# Mutating an antibody Fv against an inhibitor I9 domain-containing protein

The target was an inhibitor I9 domain-containing protein from Marasmiineae, possibly a single domain of it: MASKYIVMFKDNVSEDQIKEYAAQVNSGGGEVTQIYGLIPGFAAKITDDQLQQFQSLQGDIVASIEPDQIVTTQ

The starting design was an antibody Fv: VH: QVQLVQSGAEVKKPGASVKVSCKASGYTFTDYSMNWVRQAPRQGLEWMGMINPDSGYTRYAQKFKDRVTMTRDTSTSTVYMELSSLRSEDTAVYYCARNSDDSVALAFAYWGQGTLVTVSS VL: DIVMTQTPLSLSVTPGQPASISCRSSESVFEINGRILLYWYLHKPGQPPQLLIYLASNRASGVPDRFSGSGSGTDFTLKISRVEAEDVGVYYCMQRDDDSVTFGGGTKVEIK

In silico complex, binder last:
């Protein structure tokens, strides 16, 4: 099942790479809800497999991945 | 130690262009984005845009989009900001500012010393 | 674009006394997972700006604990518990969101 997360990339990760990962999320059973423009990251619903993928990239190109706790009813 | 050293003061006529440099040292140049911020006399700070020095990607504030170009030279660890079609209201101190070490803080943590650009007829 | 309004425009403070600077935004400041993208900078005479507070309430490295930031939504405050001579300068709040960066108009702090 897909759950809401915020994926933040390191500052030097290219905009094209971020869009590529967003496209992979969308094609792999997830749903990207917002790509941040000036901020290197996106908000998405991701599957457990996608979560494990991003967690494996922490310390490399992923700066953080966190459950999206701020989004409740708004 | 992170240092950002900018080029010297410039005096320009209206309609000319100016190119300000910002030489970085003390870190891996391509790891962090660089921003440009200016301050006109008796005014506050104003963000102009940013460049990702790894990819060369730029994002400009809407006010400057048609007149500003940001570039970099990775071999000299230097970013450049060029502002064209100068007007008297472009008289300002121009700063380069690097993003913080912590990618999620998103702050401007390191600043150059500033470059005074004076536009006068 | 979001407008950041600072009050007061200037403060004249007796050394050792507290100071409080307000920053109000025209819209709620952008948040990512509870992190509020609101920042405070000090621009001392003859120096470049320096970061004081990031993410509304966190002190930057080397910033004395007499500086504190607070607030959420549209209302933010920087407090200096005991103003010292080295605190003289212009204080700016800043917000960033996914397409812009905007500074407040500044608050000048002087010693009287």
């Amino acid at each position: 099942m897909a759950s809401k997360y915020i994926v933040m990339f390191k500052d030097n990760v290219s905009e094209d790479q971020i869009k590529e990962y967003a496209a992979q999320v969308n094609s792999g059973g997830g749903e990207v809800t917002q790509i941040y423009g000036l901020i290197p990251g996106f908000a998405a619903k991701i599957t457990d497999d996608q979560l494990q993928q991003f967690q494996s990239l922490q310390g490399d190109i992923v700066a953080s991945i966190e459950p999206d706790q701020i989004v409740t009813t708004q | 130690q992170v240092q950002l050293v900018q080029s010297g003061a410039e005096v320009k006529k209206p309609g000319a262009s100016v190119k300000v440099s910002c030489k970085a040292s003390g870190y891996t140049f391509t790891d962090y984005s660089m921003n440009w911020v200016r301050q006109a006399p008796r005014q506050g700070l104003e963000w102009m845009g940013m460049i990702n020095p790894d990819s060369g990607y730029t994002r400009y504030a809407q006010k400057f989009k048609d007149r500003v170009t940001m570039t970099r030279d990775t071999s000299t660890s230097t970013v450049y900001m060029e502002l064209s079609s100068l007007r008297s209201e472009d008289t300002a101190v121009y700063y380069c500012a690097r993003n913080s070490d912590d990618s999620v803080a998103l702050a401007f943590a390191y600043w150059g010393q500033g470059t005074l650009v004076t536009v006068s007829s | 674009d979001i407008v950041m309004t600072q009050t007061p425009l200037s403060l004249s403070v007796t050394p050792g006394q507290p100071a409080s600077i307000s920053c109000r935004s025209s819209e709620s400041v952008f948040e990512i997972n509870g992190r509020i993208l609101l920042y405070w900078y000090l621009h001392k005479p003859g120096q470049p700006p320096q970061l004081l507070i990031y993410l509304a309430s966190n002190r930057a490295s080397g910033v004395p604990d007499r500086f504190s930031g607070s607030g959420s939504g549209t209302d933010f405050t920087l407090k200096i518990s005991r103003v010292e001579a080295e605190d003289v300068g212009v204080y700016y709040c800043m917000q960033r969101d996914d397409d812009s960066v905007t500074f407040g108009g500044g608050t000048k702090v002087e010693i009287k």

Antibody residues carry the prefix H: (heavy chain) or L: (light chain) and are numbered sequentially along each chain. Residues without a prefix belong to the target. All structures and outcomes here were predicted by computation, and none was verified by experiment.

The site had a polar side and a hydrophobic side. The heavy chain faced the polar stretch from K10 to E15, where H:S33, H:N99 and H:S103 hydrogen-bonded to D11. The hydrophobic side, made of I6, M8, Y36, L38 and I39, was covered mainly by the CDR-L1 and CDR-H3 loops and by H:W47. At its edge, L:N33 and L:R35 engaged E66.

Each trial was made from the best design so far, called the baseline, and compared with it. Mutations were carried forward only when they improved on it.

1. H:D31N left the predicted affinity essentially unchanged. The aspartate, in CDR-H1, had only grazed D11 and N12, whereas the asparagine hydrogen-bonded to N12. A bond at the rim of an interface competes with water, which may be why this one added so little.

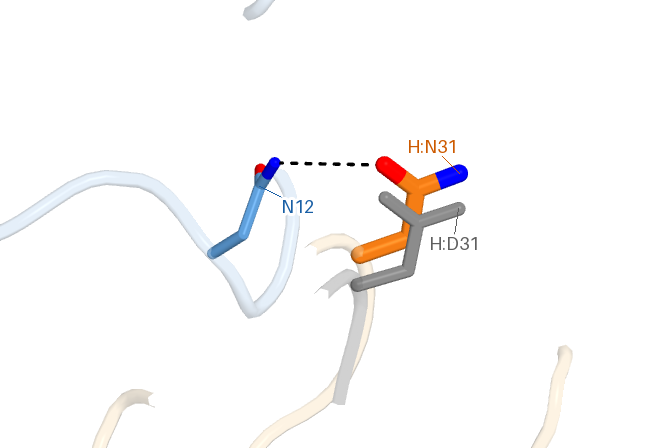
H:D31N is shown beside N12, with the old side chain in gray, the new one in orange and the target in blue. These views use one predicted model apiece and draw its polar contacts as dashes; a bond that most other predictions lack is treated as absent in the text.

2. H:S103K/L:L37I/L:S100D made the modelled interaction much weaker. In the baseline, H:S103 in CDR-H3 bonded to the D11 backbone, L:L37 rested against I39, and L:S100 lay at the edge of L38. The variant could not be placed reliably on the target, so its contacts were unknown. A lysine near K10 or a carboxylate near the nonpolar L38 could have been unfavorable, but neither was tested alone.

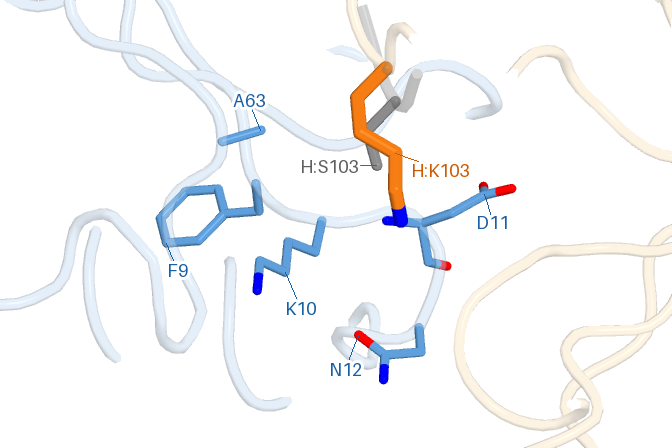
H:S103K is shown with F9, K10, D11, N12 and A63.

3. The predicted effect of H:S33N was neutral. The serine, in CDR-H1, already bonded to D11 through its backbone and its side chain. Asparagine preserved this bonding, reached the D11 backbone as well, and fitted more closely against the residue. The contacts did not explain why this brought no gain.

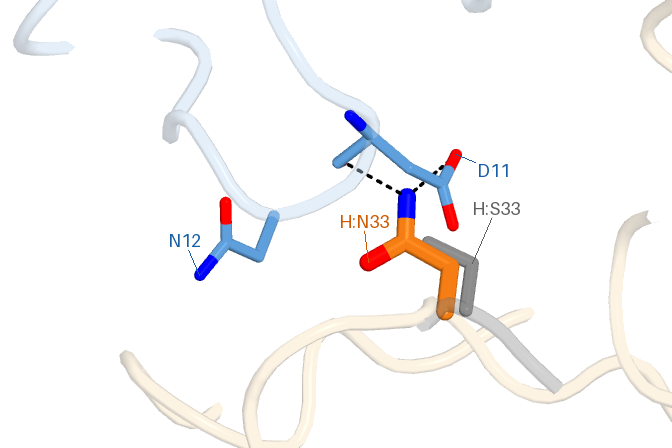
H:S33N is shown with D11 and N12.

4. With H:L106Y/L:N33R/L:D99T, predicted affinity decreased. L:N33 had lain against I6 and hydrogen-bonded to E66 and the backbones of P67 and Q69. Arginine retained I6 and P67 and formed a salt bridge with E66, but lost Q69. H:Y106 still met I39, and L:T99 remained marginal to L38. Elsewhere, H:V104 lost contact with M8 while H:R59 gained contact with G37. The losses at Q69 and M8 may have outweighed the salt bridge, although no single mutation could be blamed.

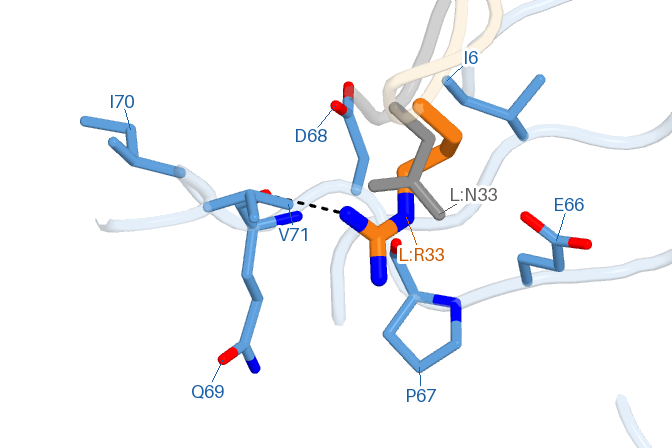
L:N33R is shown with I6 and the stretch from E66 to V71.

5. H:S33Y/H:L106H/L:F30S had a negative predicted effect. The original residues had bonded to D11 (H:S33), covered I39 (H:L106) and spanned Y36 and I39 (L:F30). No trustworthy structure of the new complex emerged. Plausibly, tyrosine crowded D11, or the more polar histidine and serine covered the hydrophobic patch poorly.

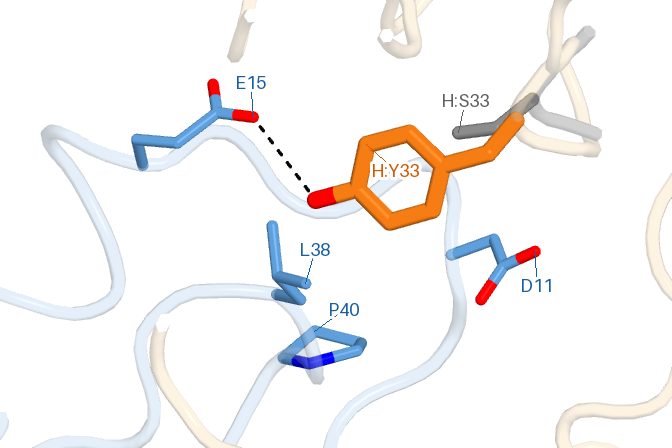
H:S33Y is shown with D11, E15, L38 and P40.

6. H:D54N increased the predicted affinity, and this variant became the baseline. The aspartate, in CDR-H2, had scarcely reached N12. Asparagine settled against that residue and hydrogen-bonded to its backbone. The two side chains are almost the same size, but an amide can donate a hydrogen bond to a backbone carbonyl and is easier to remove from water than a carboxylate. Either property could have contributed.

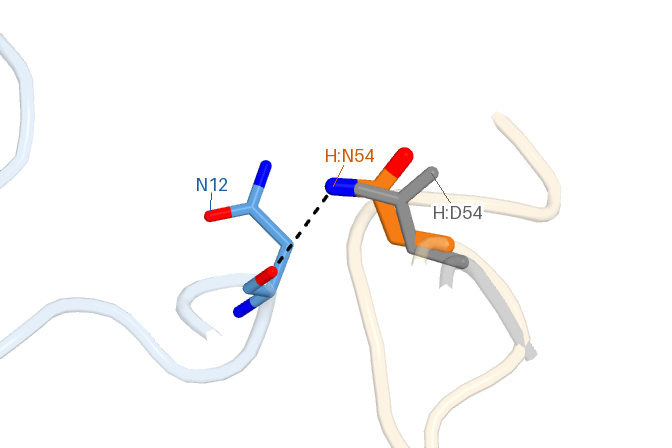
H:D54N is shown with N12.

7. After H:Y57D, the modelled interaction grew stronger, and the mutation joined H:D54N in the baseline. The tyrosine, also in CDR-H2, had leaned on E15 and hydrogen-bonded to it. Aspartate stayed in contact but bonded to the E15 backbone, while H:S55 came to rest against S14. The backbone bond and the closer fit apparently outweighed the cost of placing a negative charge beside a glutamate.

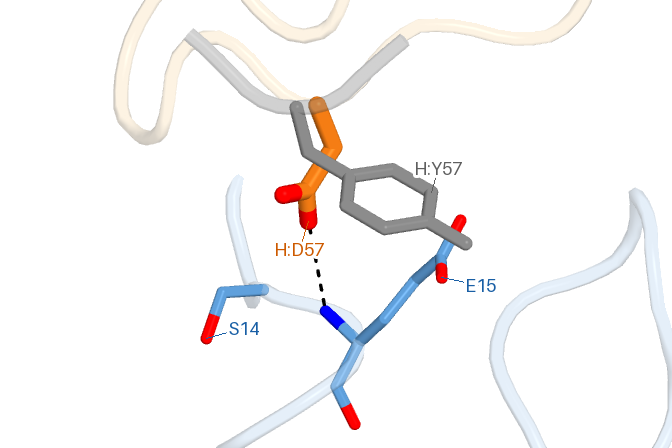
H:Y57D is shown with S14 and E15.

8. L:D99F made no appreciable difference to predicted affinity. Like the aspartate, the phenylalanine only brushed L38, suggesting that this CDR-L3 position offered a ring little surface to cover. L:R96 gained a hydrogen bond to the L38 backbone without evident benefit.

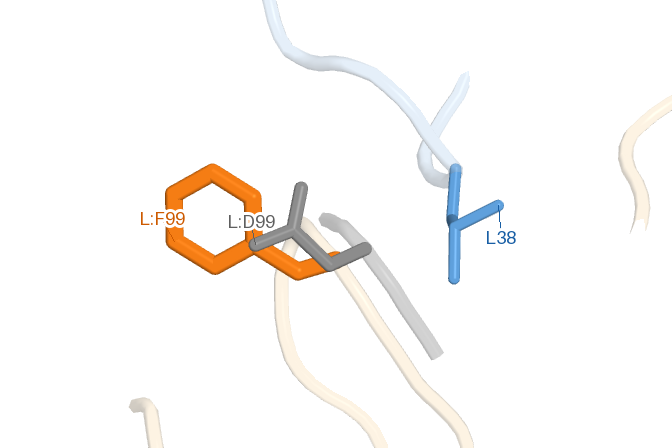
L:D99F is shown with L38.

9. With H:M50L, the modelled interaction stayed about as strong. Both methionine and leucine at this CDR-H2 position made only glancing contact with L38, so the exchange probably buried little new surface.

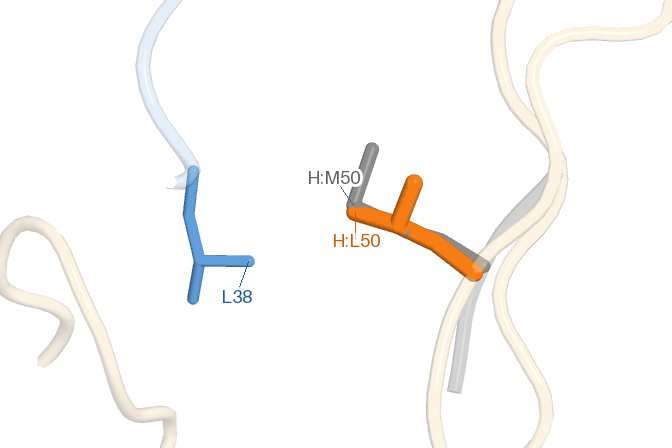
H:M50L is shown with L38.

10. H:D31N, tried on the current baseline, had a neutral predicted effect. Here the aspartate already hydrogen-bonded to N12, and asparagine simply did the same.

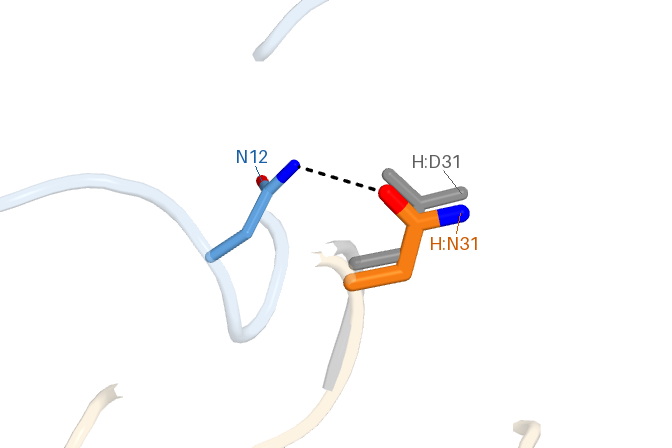
H:D31N is shown with N12.

11. For H:Y32K/H:S103D/L:L37Y, the predicted effect was positive, and all three mutations entered the baseline. H:D103 kept the serine's bond to the D11 backbone and added contact with K10, whose positive charge may favor an acidic neighbor. That reading also fitted the decline with lysine in trial 2. H:K32 remained peripheral to D11, and L:Y37 took over the leucine's contact with I39. Nearby, the H:T30 backbone bonded to N12 and H:M50 closed onto L38, while H:D31 lost its bond to N12 and L:I32 lost contact with M8. The gain could be credited only to the combination.

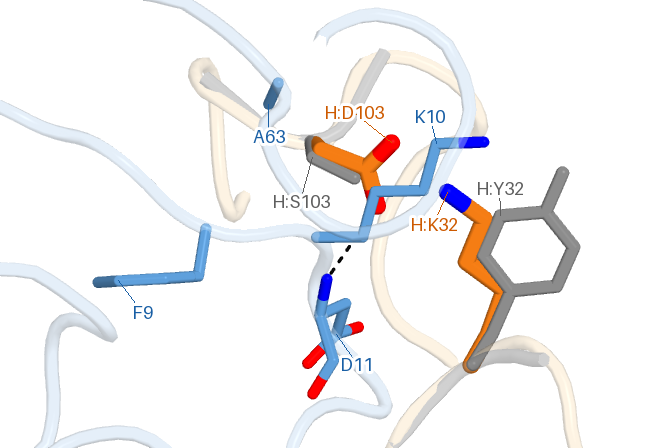
H:S103D and H:Y32K are shown with F9, K10, D11 and A63.

12. When H:D31N was introduced beside the new H:K32, predicted affinity hardly moved. Neither aspartate nor asparagine did more than skim D11 and N12. Across three baselines, the charge at this position had seemed unimportant.

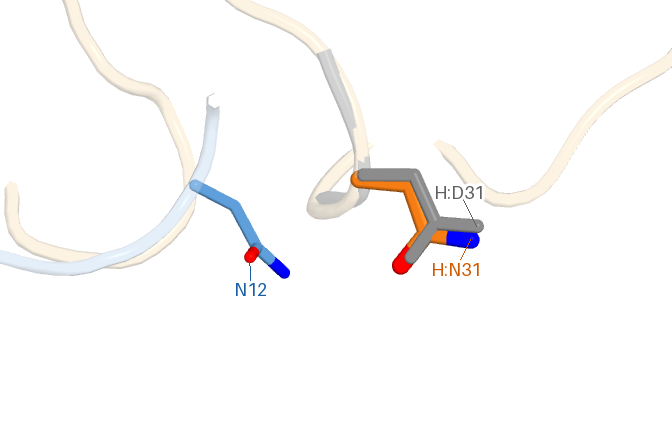
H:D31N is shown next to N12.

13. L:D99Y neither strengthened nor weakened the modelled interaction appreciably. Tyrosine stayed at the fringe of L38, as aspartate and phenylalanine had. A new hydrogen bond from H:R59 to the G37 backbone brought no clear advantage.

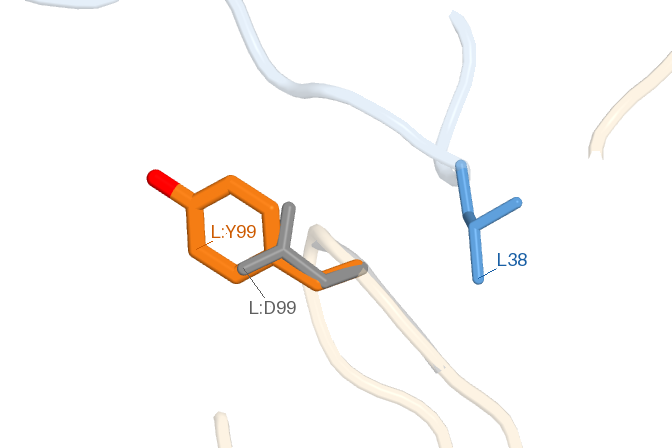
L:D99Y is shown with L38.

14. H:D57Y/L:Y37L/L:S100Q decreased the predicted affinity sharply. The restored H:Y57 touched E15 but lacked the backbone bond, and the restored L:L37 now hardly reached I39. L:Q100, like the serine, was marginal to L38. The H:R59 salt bridge to E15 disappeared, as did the bonds from H:T30 and H:N52 to N12. New bonds between H:D31 and N12 and between the L:D98 and G37 backbones did not compensate. The result agreed with trial 7, although the light-chain mutations may have shared in the loss.

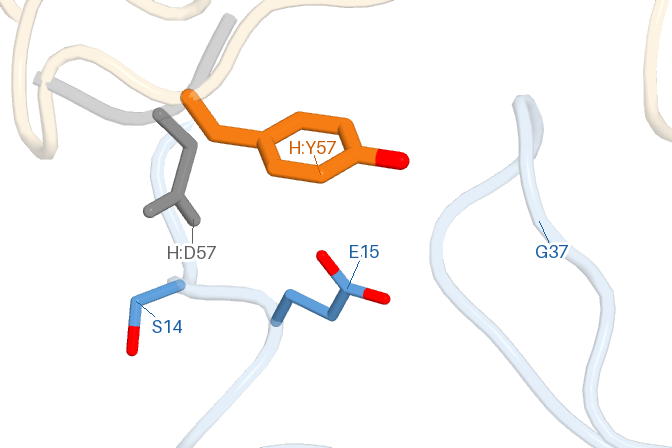
H:D57Y is shown with S14, E15 and G37.

15. With H:S33N/H:N54S/L:N33L, the modelled interaction became weaker. The shorter H:S54 lost the bond to the N12 backbone, and H:N52 lost its bond to the V13 backbone. L:L33 lay against I6 and E66, but its nonpolar side chain could not bond to E66, P67 or Q69. H:N33 pressed against D11 and kept its backbone bond, though the side-chain bond was gone. Since H:S33N alone had been neutral on an earlier baseline, the other two mutations were the likelier causes.

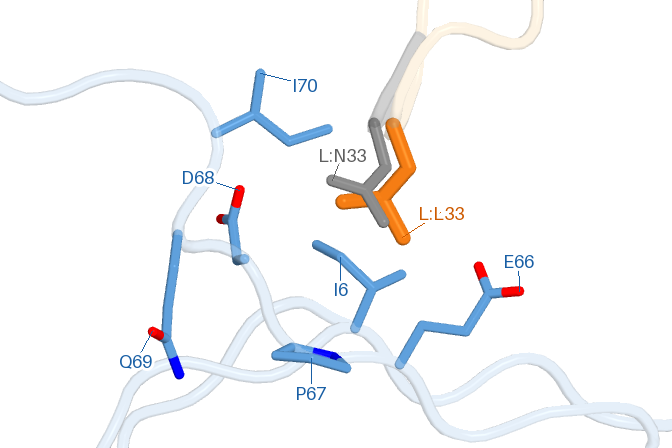
L:N33L is shown with I6 and the stretch from E66 to I70.

16. L:D98S left predicted affinity about where it was. The aspartate, in CDR-L3, had contacted Y36 and G37 and bonded to the G37 backbone. Serine gave up these contacts but preserved the bond between its own backbone and that of L38. The aspartate side chain therefore seemed to contribute little net benefit.

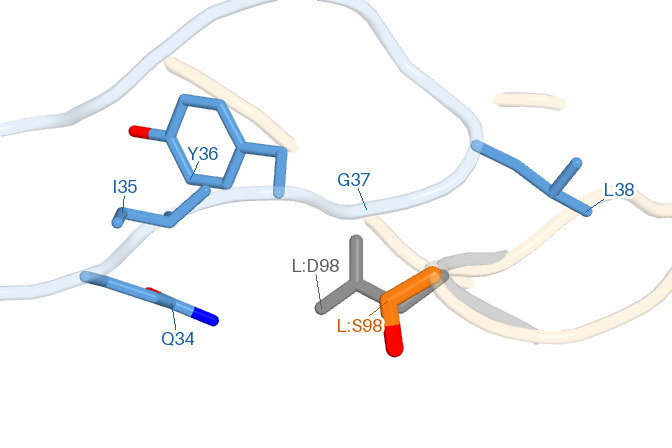
L:D98S is shown with Q34, I35, Y36, G37 and L38.

The best design was the baseline established in trial 11, carrying H:Y32K/H:D54N/H:Y57D/H:S103D/L:L37Y. Its predicted affinity was far higher than that of the starting design, and its interface was modelled with confidence.

Its sequence was: VH: QVQLVQSGAEVKKPGASVKVSCKASGYTFTDKSMNWVRQAPRQGLEWMGMINPNSGDTRYAQKFKDRVTMTRDTSTSTVYMELSSLRSEDTAVYYCARNSDDDVALAFAYWGQGTLVTVSS VL: DIVMTQTPLSLSVTPGQPASISCRSSESVFEINGRIYLYWYLHKPGQPPQLLIYLASNRASGVPDRFSGSGSGTDFTLKISRVEAEDVGVYYCMQRDDDSVTFGGGTKVEIK

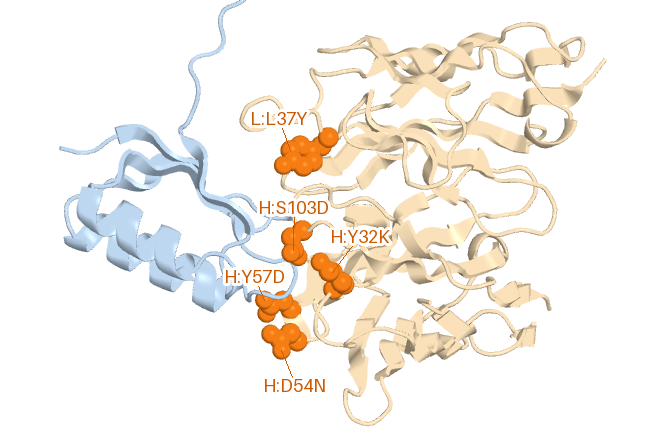
The whole final complex is shown with the target in pale blue, the antibody in pale orange and the side chains that differ from the start as orange spheres.

On the polar side of this target, the predictions favored compact polar side chains that hydrogen-bond to the backbone from D11 to E15. The clearest cases were the amide of H:N54 and the carboxylate of H:D57, each beneficial as a single mutation. H:D103 beside K10 was favored as part of a combination. Around them, H:S33 and H:N99 held D11, H:N52 bonded to N12 and V13, and H:R59 supplied a positive partner for E15.

On the hydrophobic side, the favored design kept nonpolar or aromatic cover: H:W47 and H:M50 on L38, H:V104 on M8, H:L106 and L:Y37 on I39, and L:F30 and L:I32 across Y36 and I39. At its edge, the L:N33 amide bonded to E66, P67 and Q69, and L:R35 paired with E66.

The predictions argued against tyrosine in place of H:D57 or aspartate in place of H:N54. With less certainty, because the mutations came in groups, they also argued against replacing L:N33, shortening H:N54, putting lysine near K10, or making the cover over I39 small or polar. The single mutations tried at H:D31, H:M50, L:D98 and L:D99 changed predicted affinity little, even when a new hydrogen bond appeared.